# Mutations in an antibody Fv directed at the calponin-2 CH domain

The target was the calponin-homology (CH) domain of human calponin-2.

Target sequence: PQKEAELRTWIEGLTGLSIGPDFQKGLKDGTILCTLMNKLQPGSVPKINRSMQNWHQLENLSNFIKAMVSYGMNPVDLFEANDLFESGNMTQVQVSLLALAGKAK

Starting Fv, numbered sequentially along each chain: VH: QVQLVQSGAEVKKPGASVKVSCKASGYTFDDAEYEWVRQAPRQGLEWMGEILPKFDYIRLNQKFKDRVTMTRDTSTSTVYMELSSLRSEDTAVYYCARNEPDRNQSYWGQGTLVTVSS VL: DIVMTQTPLSLSVTPGQPASISCRSSQSDVDSDGDTLLYWYLHKPGQPPQLLIYEVSKRLSGVPDRFSGSGSGTDFTLKISRVEAEDVGVYYCMQSTPDTNTFGGGTKVEIK

Here is the predicted structure of the unmutated complex.
């Protein structure tokens, strides 16, 4: 809960976008996270899908993860798209985003 | 040319399982969504679930969640739907499909009749 | 669970005349960004089903412009401006939600 609140403040602050009351649901479509990566490294996610279709949202998450790799993230700190999309491992999602925040400063 | 070719008709007894295959050709297998739809005699269409091979993602109709398994084999460009604990009510034509309208893609297999009788 | 109710159950139409099919969902997709995943399918005799309309009103390429979809919230309509012999079959609406996809019961369109 404390870690989630810190991540919420950081992500919303950098992107200017609201995640909403449910952290997983707000990040699930990948648009906020892709926007975040473009703030950290401009042009790192050139295409952001706005569709509600599962394919397009999973593609956003996949592209976000690829951008984290290019940003120099340690492989052990990455998550897989379904960890977020299906709430498969939200602990790993949190670990990953905290690591990203640390790498950014 | 995209084609979805399904396995042939099956006759099963109640309590058995059936595994229907759907082989995709003419398109990159992993770059697609596949869904399964069935139609029982004199009934409407019923959505069973989908598999997105690229993402290892499966979404199932809750009605079937405990009885249906969807898998893929990338080496043969084939998706599978297995329905277990068959009942007479499972007698239907089972279709696989690729419906990706943003890509102007809508393809259906020919259908597989599964008959469950004692 | 979502229930999709279509009316009428069947239509008998003189060629060249319009047809209108209603689809009502028991539940609105309130979590969307204003986009509704509502689809229309046609199941012609002797053929697999085919997709006609996606996202309420968007026609798949190759679908004639005499087909139009509309609606919002829980109420949706498919219109055929001039019914042709090739339009015969059973029309289904389908709503997609994060949990599942649900077809309506179908509307049979016949030529008088």
């Amino acid at each position: 809960p404390q870690k989630e609140a810190e991540l919420r403040t950081w992500i919303e602050g950098l992107t200017g976008l609201s995640i909403g009351p449910d952290f997983q649901k707000g990040l699930k479509d990948g648009t906020i996270l892709c926007t975040l990566m473009n703030k950290l490294q401009p042009g790192s996610v050139p295409k952001i899908n706005r569709s509600m279709q599962n394919w397009h949202q999973l593609e956003n998450l996949s592209n976000f993860i690829k951008a984290m790799v290019s940003y120099g993230m340690n492989p052990v700190d990455l998550f897989e798209a379904n960890d977020l999309f299906e709430s498969g491992n939200m602990t790993q999602v949190q670990v990953s985003l905290l690591a990203l925040a640390g790498k950014a400063k | 040319q995209v084609q979805l070719v399904q396995s042939g008709a099956e006759v099963k007894k109640p309590g058995a399982s059936v595994k229907v295959s759907c082989k995709a050709s003419g398109y990159t297998f992993d770059d697609a969504e596949y869904e399964w739809v069935r139609q029982a005699p004199r009934q409407g269409l019923e959505w069973m679930g989908e598999i997105l091979p690229k993402f290892d993602y499966i979404r199932l109709n809750q009605k079937f969640k405990d009885r249906v398994t969807m898998t893929r084999d990338t080496s043969t460009s084939t998706v599978y739907m297995e329905l277990s604990s068959l009942r007479s009510e499972d007698t239907a034509v089972y279709y696989c499909a690729r419906n990706e309208p943003d890509r102007n893609q809508s393809y259906w297999g020919q259908g597989t009749l599964v008959t469950v009788s004692s | 669970d979502i229930v999709m109710t279509q009316t009428p159950l069947s239509l008998s139409v003189t060629p060249g005349q319009p047809a209108s099919i209603s689809c009502r969902s028991s539940q609105s997709d309130v979590d969307s960004d204003g986009d509704t995943l509502l689809y229309w399918y046609l199941h012609k005799p002797g053929q697999p089903p085919q997709l006609l309309i996606y996202e309420v009103s968007k026609r798949l390429s190759g679908v004639p412009d005499r087909f139009s979809g509309s609606g919002s919230g829980t109420d949706f309509t498919l219109k055929i401006s001039r019914v042709e012999a090739e339009d015969v079959g059973v029309y289904y609406c389908m709503q997609s939600t994060p949990d599942t996809n649900t077809f309506g019961g179908g509307t049979k369109v016949e030529i008088k």

All structures and binding outcomes described here were computed predictions, and none was measured.

1. The first design combined heavy Phe55Asn with light Asp31Trp. The phenylalanine had rested against target Trp55, Leu58, Glu59 and Ser62, and the aspartate had formed a salt bridge with target Lys25. The pair was disfavored by the calculation, leaving the starting Fv as the baseline. No reliable pose emerged; the loss of either aromatic packing or the charge pair could have been responsible.

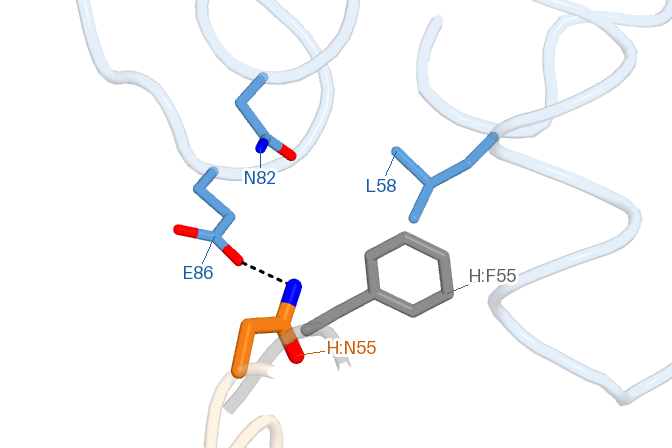
Heavy Phe55Asn (old side chain gray, new orange) near target Leu58, Asn82 and Glu86 (blue), with the old binder superimposed on the new pose. These views use one predicted model apiece and draw its polar contacts as dashes; the text counts only contacts that most of the models share.

2. Heavy Tyr57Phe was paired with heavy Asn104His. The tyrosine had contacted target Asn54, Leu58, Phe85 and Glu86, hydrogen-bonding to the first and last, while the asparagine had no persistent partner. This design was a better predicted binder and became the baseline. Heavy Phe57 kept the packing without the hydrogen bonds, and heavy His104 did not consistently reach the target. The hydroxyl therefore seemed dispensable, although this comparison could not separate the mutations.

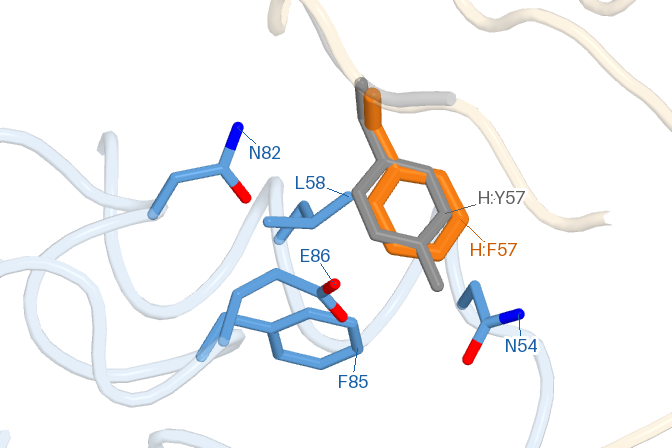
Heavy Tyr57Phe among target Asn54, Leu58, Phe85 and Glu86.

3. Heavy Phe57Tyr alone returned the hydroxyl to the ring lying against target Asn54, Leu58, Phe85 and Glu86. It was predicted to impair binding, so phenylalanine stayed. The tyrosine hydrogen-bonded to target Asn54, but heavy Glu50 lost its bond to that residue. A partly buried hydroxyl may not have repaid the cost of shedding water.

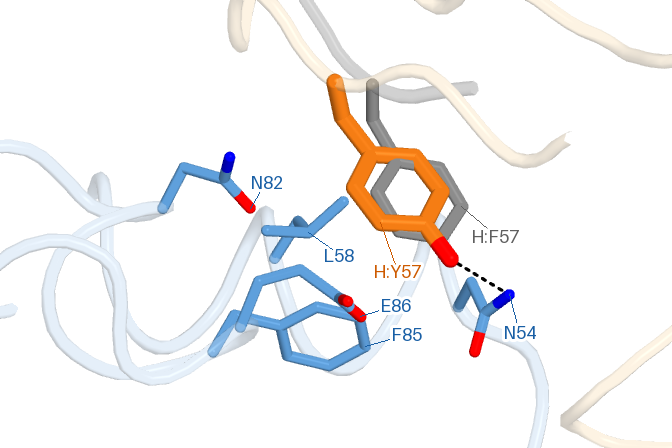
Heavy Phe57Tyr among target Asn54, Leu58, Phe85 and Glu86.

4. Heavy Phe55Trp enlarged the ring that touched target Trp55, Leu58 and Glu59. The calculation favored it, and it joined the baseline. Tryptophan preserved those contacts and the backbone hydrogen bond to target Asn82, adding a bond to target Ser62. Its broader ring and donor nitrogen plausibly outweighed contacts lost elsewhere in the loop.

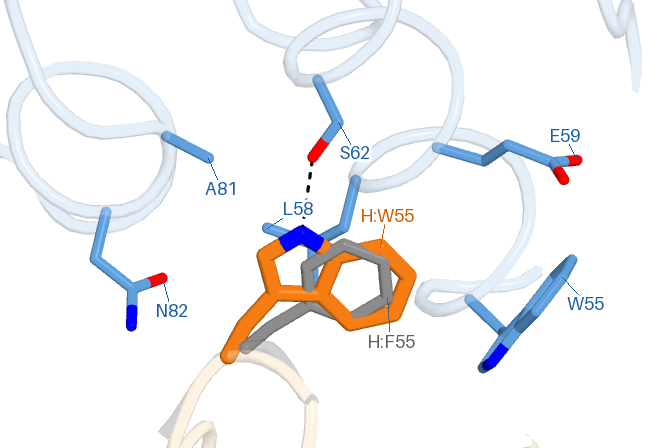
Heavy Phe55Trp beside target Trp55, Leu58, Glu59 and Ser62.

5. The next design carried heavy Phe57Leu and light Ser32Asn. The phenylalanine had covered the patch around target Leu58 and Phe85, and the serine had hydrogen-bonded to the backbone of target Arg50. The result, a far poorer predicted binder, was discarded. It could not be placed on the target with confidence. Leucine may have been an inadequate substitute for a flat ring, but the light-chain mutation could also have contributed.

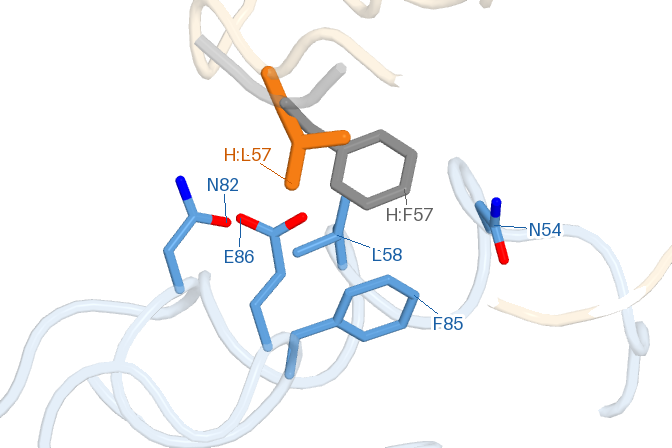
Heavy Phe57Leu with target Asn54, Leu58, Phe85 and Glu86.

6. Heavy Phe57His put a smaller, polar ring where phenylalanine met target Asn54, Leu58, Phe85 and Glu86. It was strongly disfavored by the calculation and was not kept. Histidine hydrogen-bonded to target Glu86 but lost contact with target Asn54. As with tyrosine, a polar bond apparently could not replace a fully nonpolar ring.

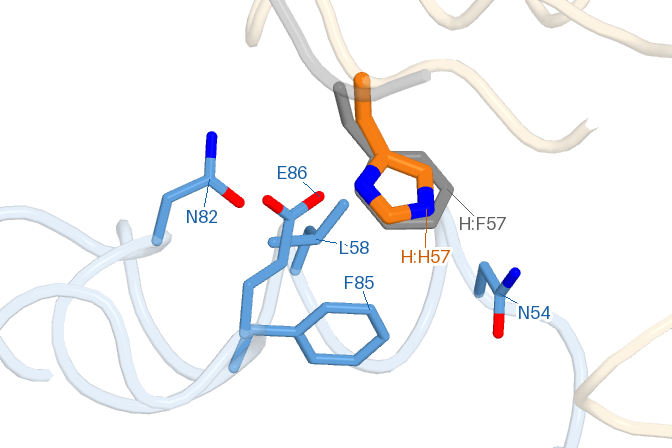
Heavy Phe57His with target Asn54, Leu58, Phe85 and Glu86.

7. Light Asp31Leu replaced a residue that now touched target Ser51 and Met52 and hydrogen-bonded to the latter's backbone. Predicted binding was essentially unchanged, and the baseline stood. Leucine found no lasting contact, while light Asp35 came against target Met52 and heavy Asp102 bonded to target His56, perhaps in compensation.

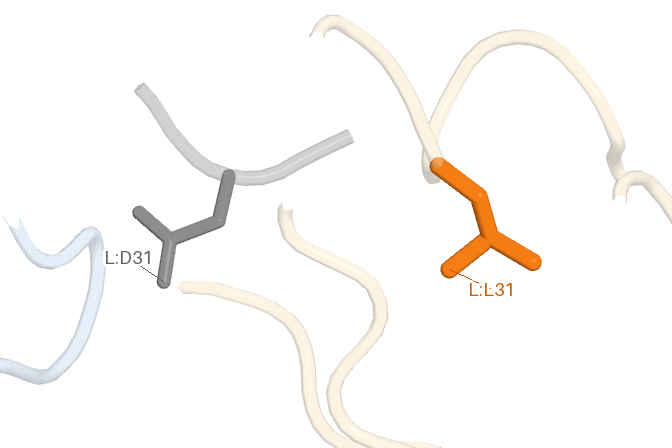
Light Asp31Leu, with the old binder superimposed on the new pose and no target residue near enough to draw.

8. Heavy Trp55Thr and heavy Phe57Lys together removed both rings adjoining target Leu58, which had also reached target Trp55 and Phe85, respectively. The pair was predicted to impair binding severely and was dropped. No dependable pose was obtained. Small polar or charged side chains probably could not cover this hydrophobic surface, though their separate effects were unknown.

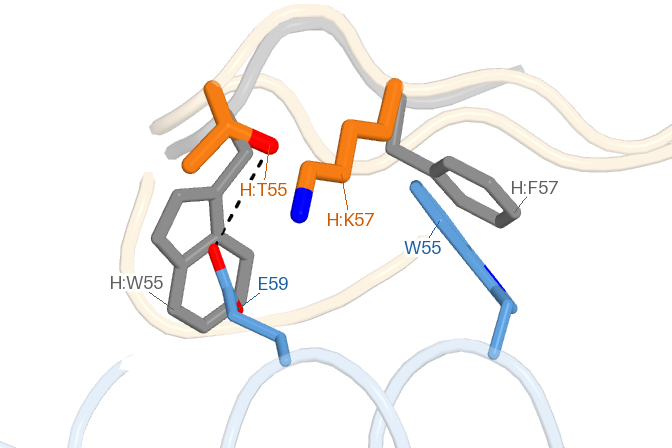
Heavy Trp55Thr and Phe57Lys near target Trp55 and Glu59, with the old binder superimposed on the new pose.

9. Heavy Ala32Val enlarged a side chain that only grazed target Trp55. This gave a poorer predicted binder, and alanine was retained. Valine did pack against the tryptophan, but heavy Glu33 ceased to, and light Asp31 lost its bond to the backbone of target Met52. The branched side chain may have shifted the wider interface.

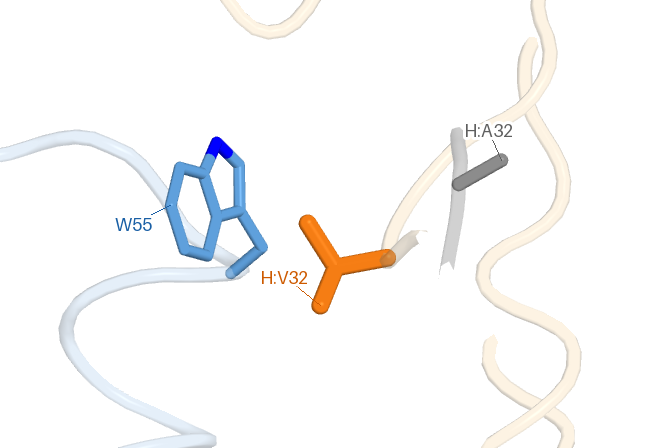
Heavy Ala32Val beside target Trp55.

10. Light Asp33Tyr altered a residue lying against target Arg50 and Ser51. It was predicted to improve binding and was carried forward. Tyrosine kept both contacts, extended to target Asp29 and Met52, and hydrogen-bonded to target Asp29 and Gln57. Although light Asp31 and Ser32 gave up hydrogen bonds, a long, neutral donor probably suited the neighborhood of the target's aspartate better than another carboxylate did.

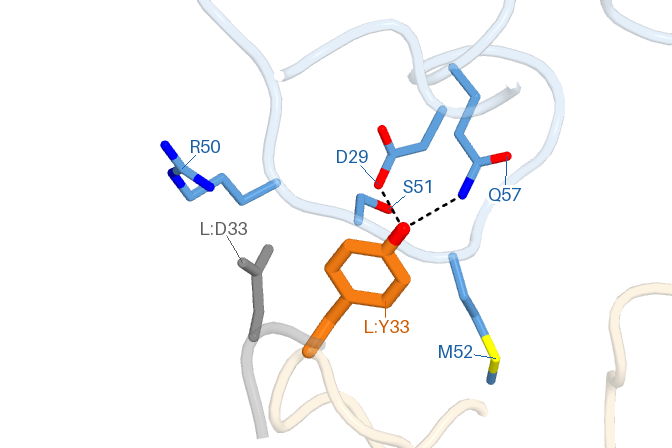
Light Asp33Tyr among target Asp29, Arg50, Ser51, Met52 and Gln57.

11. Heavy Trp55Phe was combined with light Val30Asp. The tryptophan had packed against target Trp55, Leu58 and Glu59 and bonded to target Ser62; the valine had no stable contact. The calculation favored this design, which became the baseline. Phenylalanine touched all of those residues, while light Asp30 merely brushed target Met52. Elsewhere, heavy Glu33 bonded to target Gln53, and the heavy Asp56 backbone to target Asn82. Since tryptophan had earlier been preferred, the gain may have come indirectly from light Asp30 or depended on the changed background, but neither mutation was tested alone here.

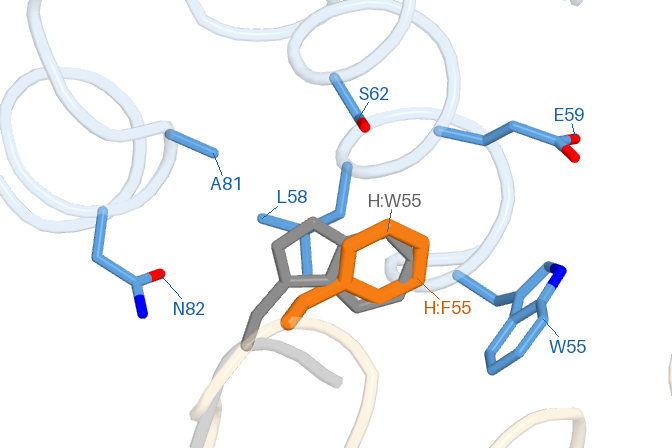
Heavy Trp55Phe beside target Trp55, Leu58, Glu59 and Ser62.

12. Heavy Phe57Tyr and light Tyr33Asp restored starting residues at the ring contacting target Leu58 and Phe85 and the ring spanning target Asp29 and Arg50 to Met52. The calculation strongly disfavored the pair, and neither was kept. Heavy Tyr57 bonded to target Glu86 but left target Asn54, while light Asp33 sat near the like-charged target Asp29. Repulsion, lost packing and hydroxyl burial may all have contributed.

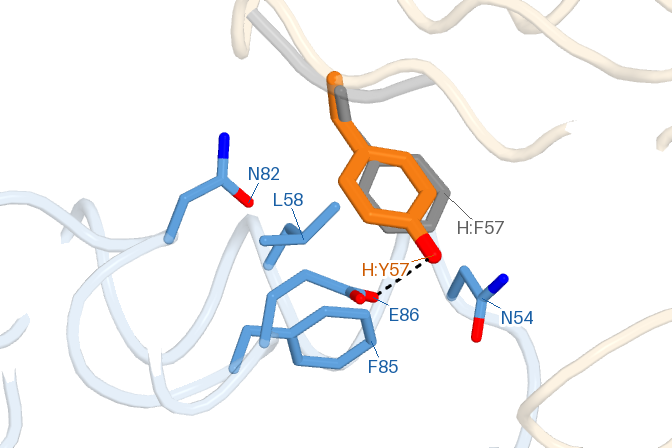
Heavy Phe57Tyr with target Asn54, Leu58, Phe85 and Glu86.

13. Heavy Asp102His and light Asp35Asn each removed a negative charge. The heavy-chain aspartate had lain near target Glu59; the light-chain one had hydrogen-bonded to target Ser51 and the backbone of target Met52. This design was a much poorer predicted binder and was set aside. Histidine bonded to target Gln53 and His56, whereas asparagine bonded only to the backbone of target Arg50. Losing the light-chain bonds may have outweighed any relief of repulsion, although the effects were not separated.

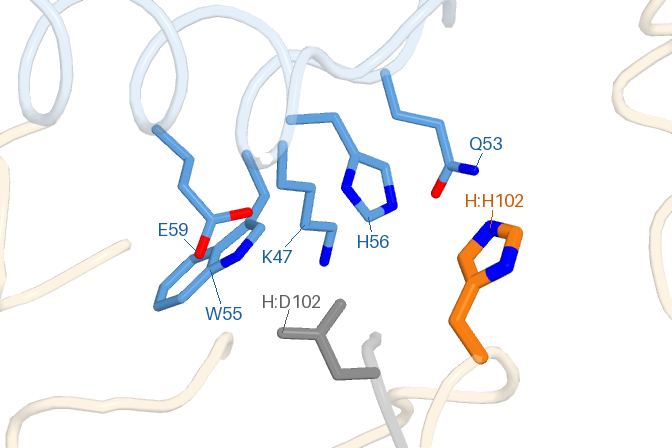
Heavy Asp102His near target Gln53, Trp55, His56 and Glu59.

14. Heavy Asp31Ile introduced a hydrophobic residue where aspartate had made glancing contact with target Trp55. It was predicted to impair binding greatly, and aspartate remained. Isoleucine's contact was just as marginal, so local packing did not explain the result. Heavy Glu33 lost its bond to target Gln53 and heavy Pro101 its contact with target Trp55, suggesting an indirect effect.

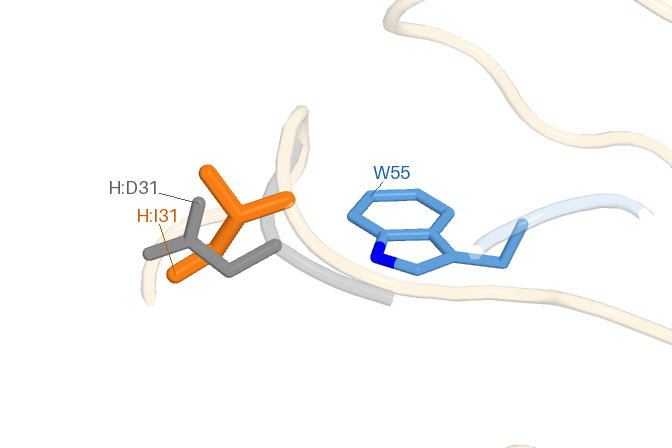
Heavy Asp31Ile beside target Trp55.

15. Heavy Asp56Tyr changed a residue whose backbone hydrogen-bonded to target Asn82. The calculation showed no clear preference, and the baseline was retained. Tyrosine made the same bond, which presumably depended little on the side chain.

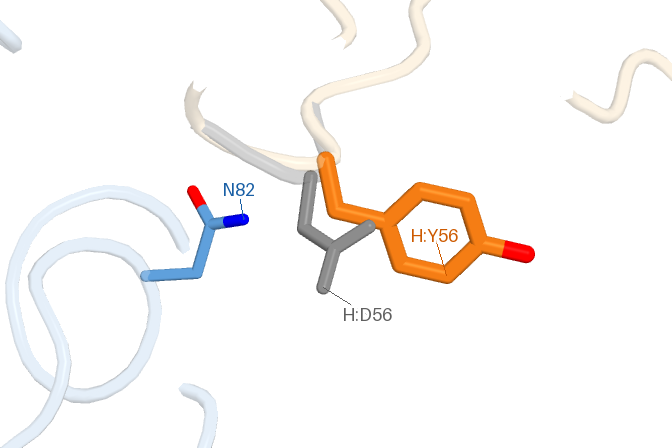
Heavy Asp56Tyr beside target Asn82.

16. Light Leu37Trp enlarged a residue in contact with target Met52 and Gln53. Predicted binding stayed about level, and the mutation was not adopted. Tryptophan touched only the glutamine, so its extra bulk apparently added no useful packing.

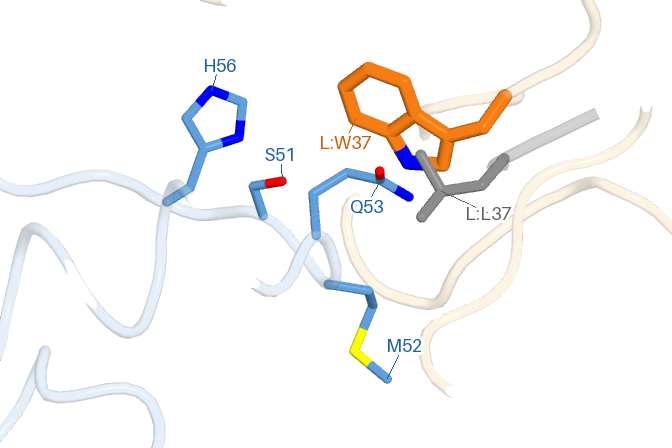
Light Leu37Trp near target Ser51, Met52, Gln53 and His56.

17. Light Tyr33Asp, on its own, removed the ring that bonded to target Asp29 and lay along target Arg50, Ser51 and Met52. It was strongly disfavored by the calculation, and tyrosine was kept. Aspartate scarcely reached target Met52 and made none of the other contacts. This supported the inference that the tyrosine's reach and hydroxyl mattered, and that its loss could explain much of design 12.

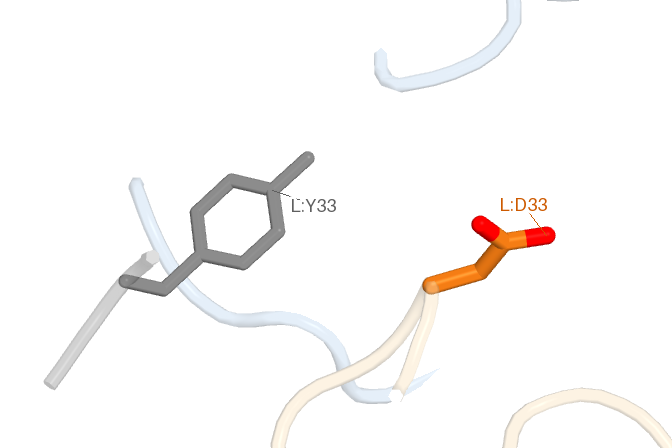
Light Tyr33Asp, with the old binder superimposed on the new pose and no target residue near enough to draw.

Design 11 was the best overall, a far better predicted binder than the starting Fv, with a confidently modelled interface. It carried heavy Tyr57Phe and Asn104His and light Val30Asp and Asp33Tyr, heavy position 55 having returned to phenylalanine.

Final sequence: VH: QVQLVQSGAEVKKPGASVKVSCKASGYTFDDAEYEWVRQAPRQGLEWMGEILPKFDFIRLNQKFKDRVTMTRDTSTSTVYMELSSLRSEDTAVYYCARNEPDRHQSYWGQGTLVTVSS VL: DIVMTQTPLSLSVTPGQPASISCRSSQSDDDSYGDTLLYWYLHKPGQPPQLLIYEVSKRLSGVPDRFSGSGSGTDFTLKISRVEAEDVGVYYCMQSTPDTNTFGGGTKVEIK

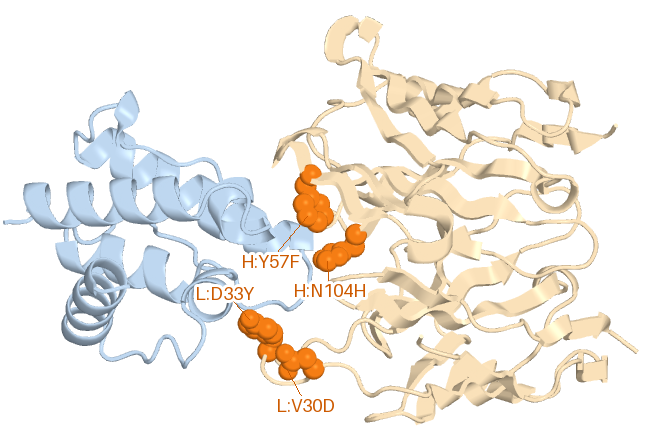
The final complex, with the target pale blue, the binder pale orange and side chains that differ from the start as orange spheres.

Taken together, the predictions favored aromatic residues at heavy 55, heavy 57 and light 33. Heavy 55 accepted phenylalanine or tryptophan against target Trp55, Leu58, Glu59 and Ser62. Heavy 57 was best served by phenylalanine over target Asn54, Leu58, Phe85 and Glu86, even though polar rings offered hydrogen bonds. At light 33, tyrosine was preferred, bonding to target Asp29 and covering the target loop from Arg50 to Met52. In support, light Asp35 bonded to that loop and heavy Glu33 to target Gln53, while heavy 56, light 31 and light 37 each tolerated a single substitution. The calculations argued against polar or nonaromatic replacements at heavy 55 and 57, an acid at light 33, branched hydrophobic residues at heavy 31 and 32, and removing the charges of heavy Asp102 and light Asp35 together.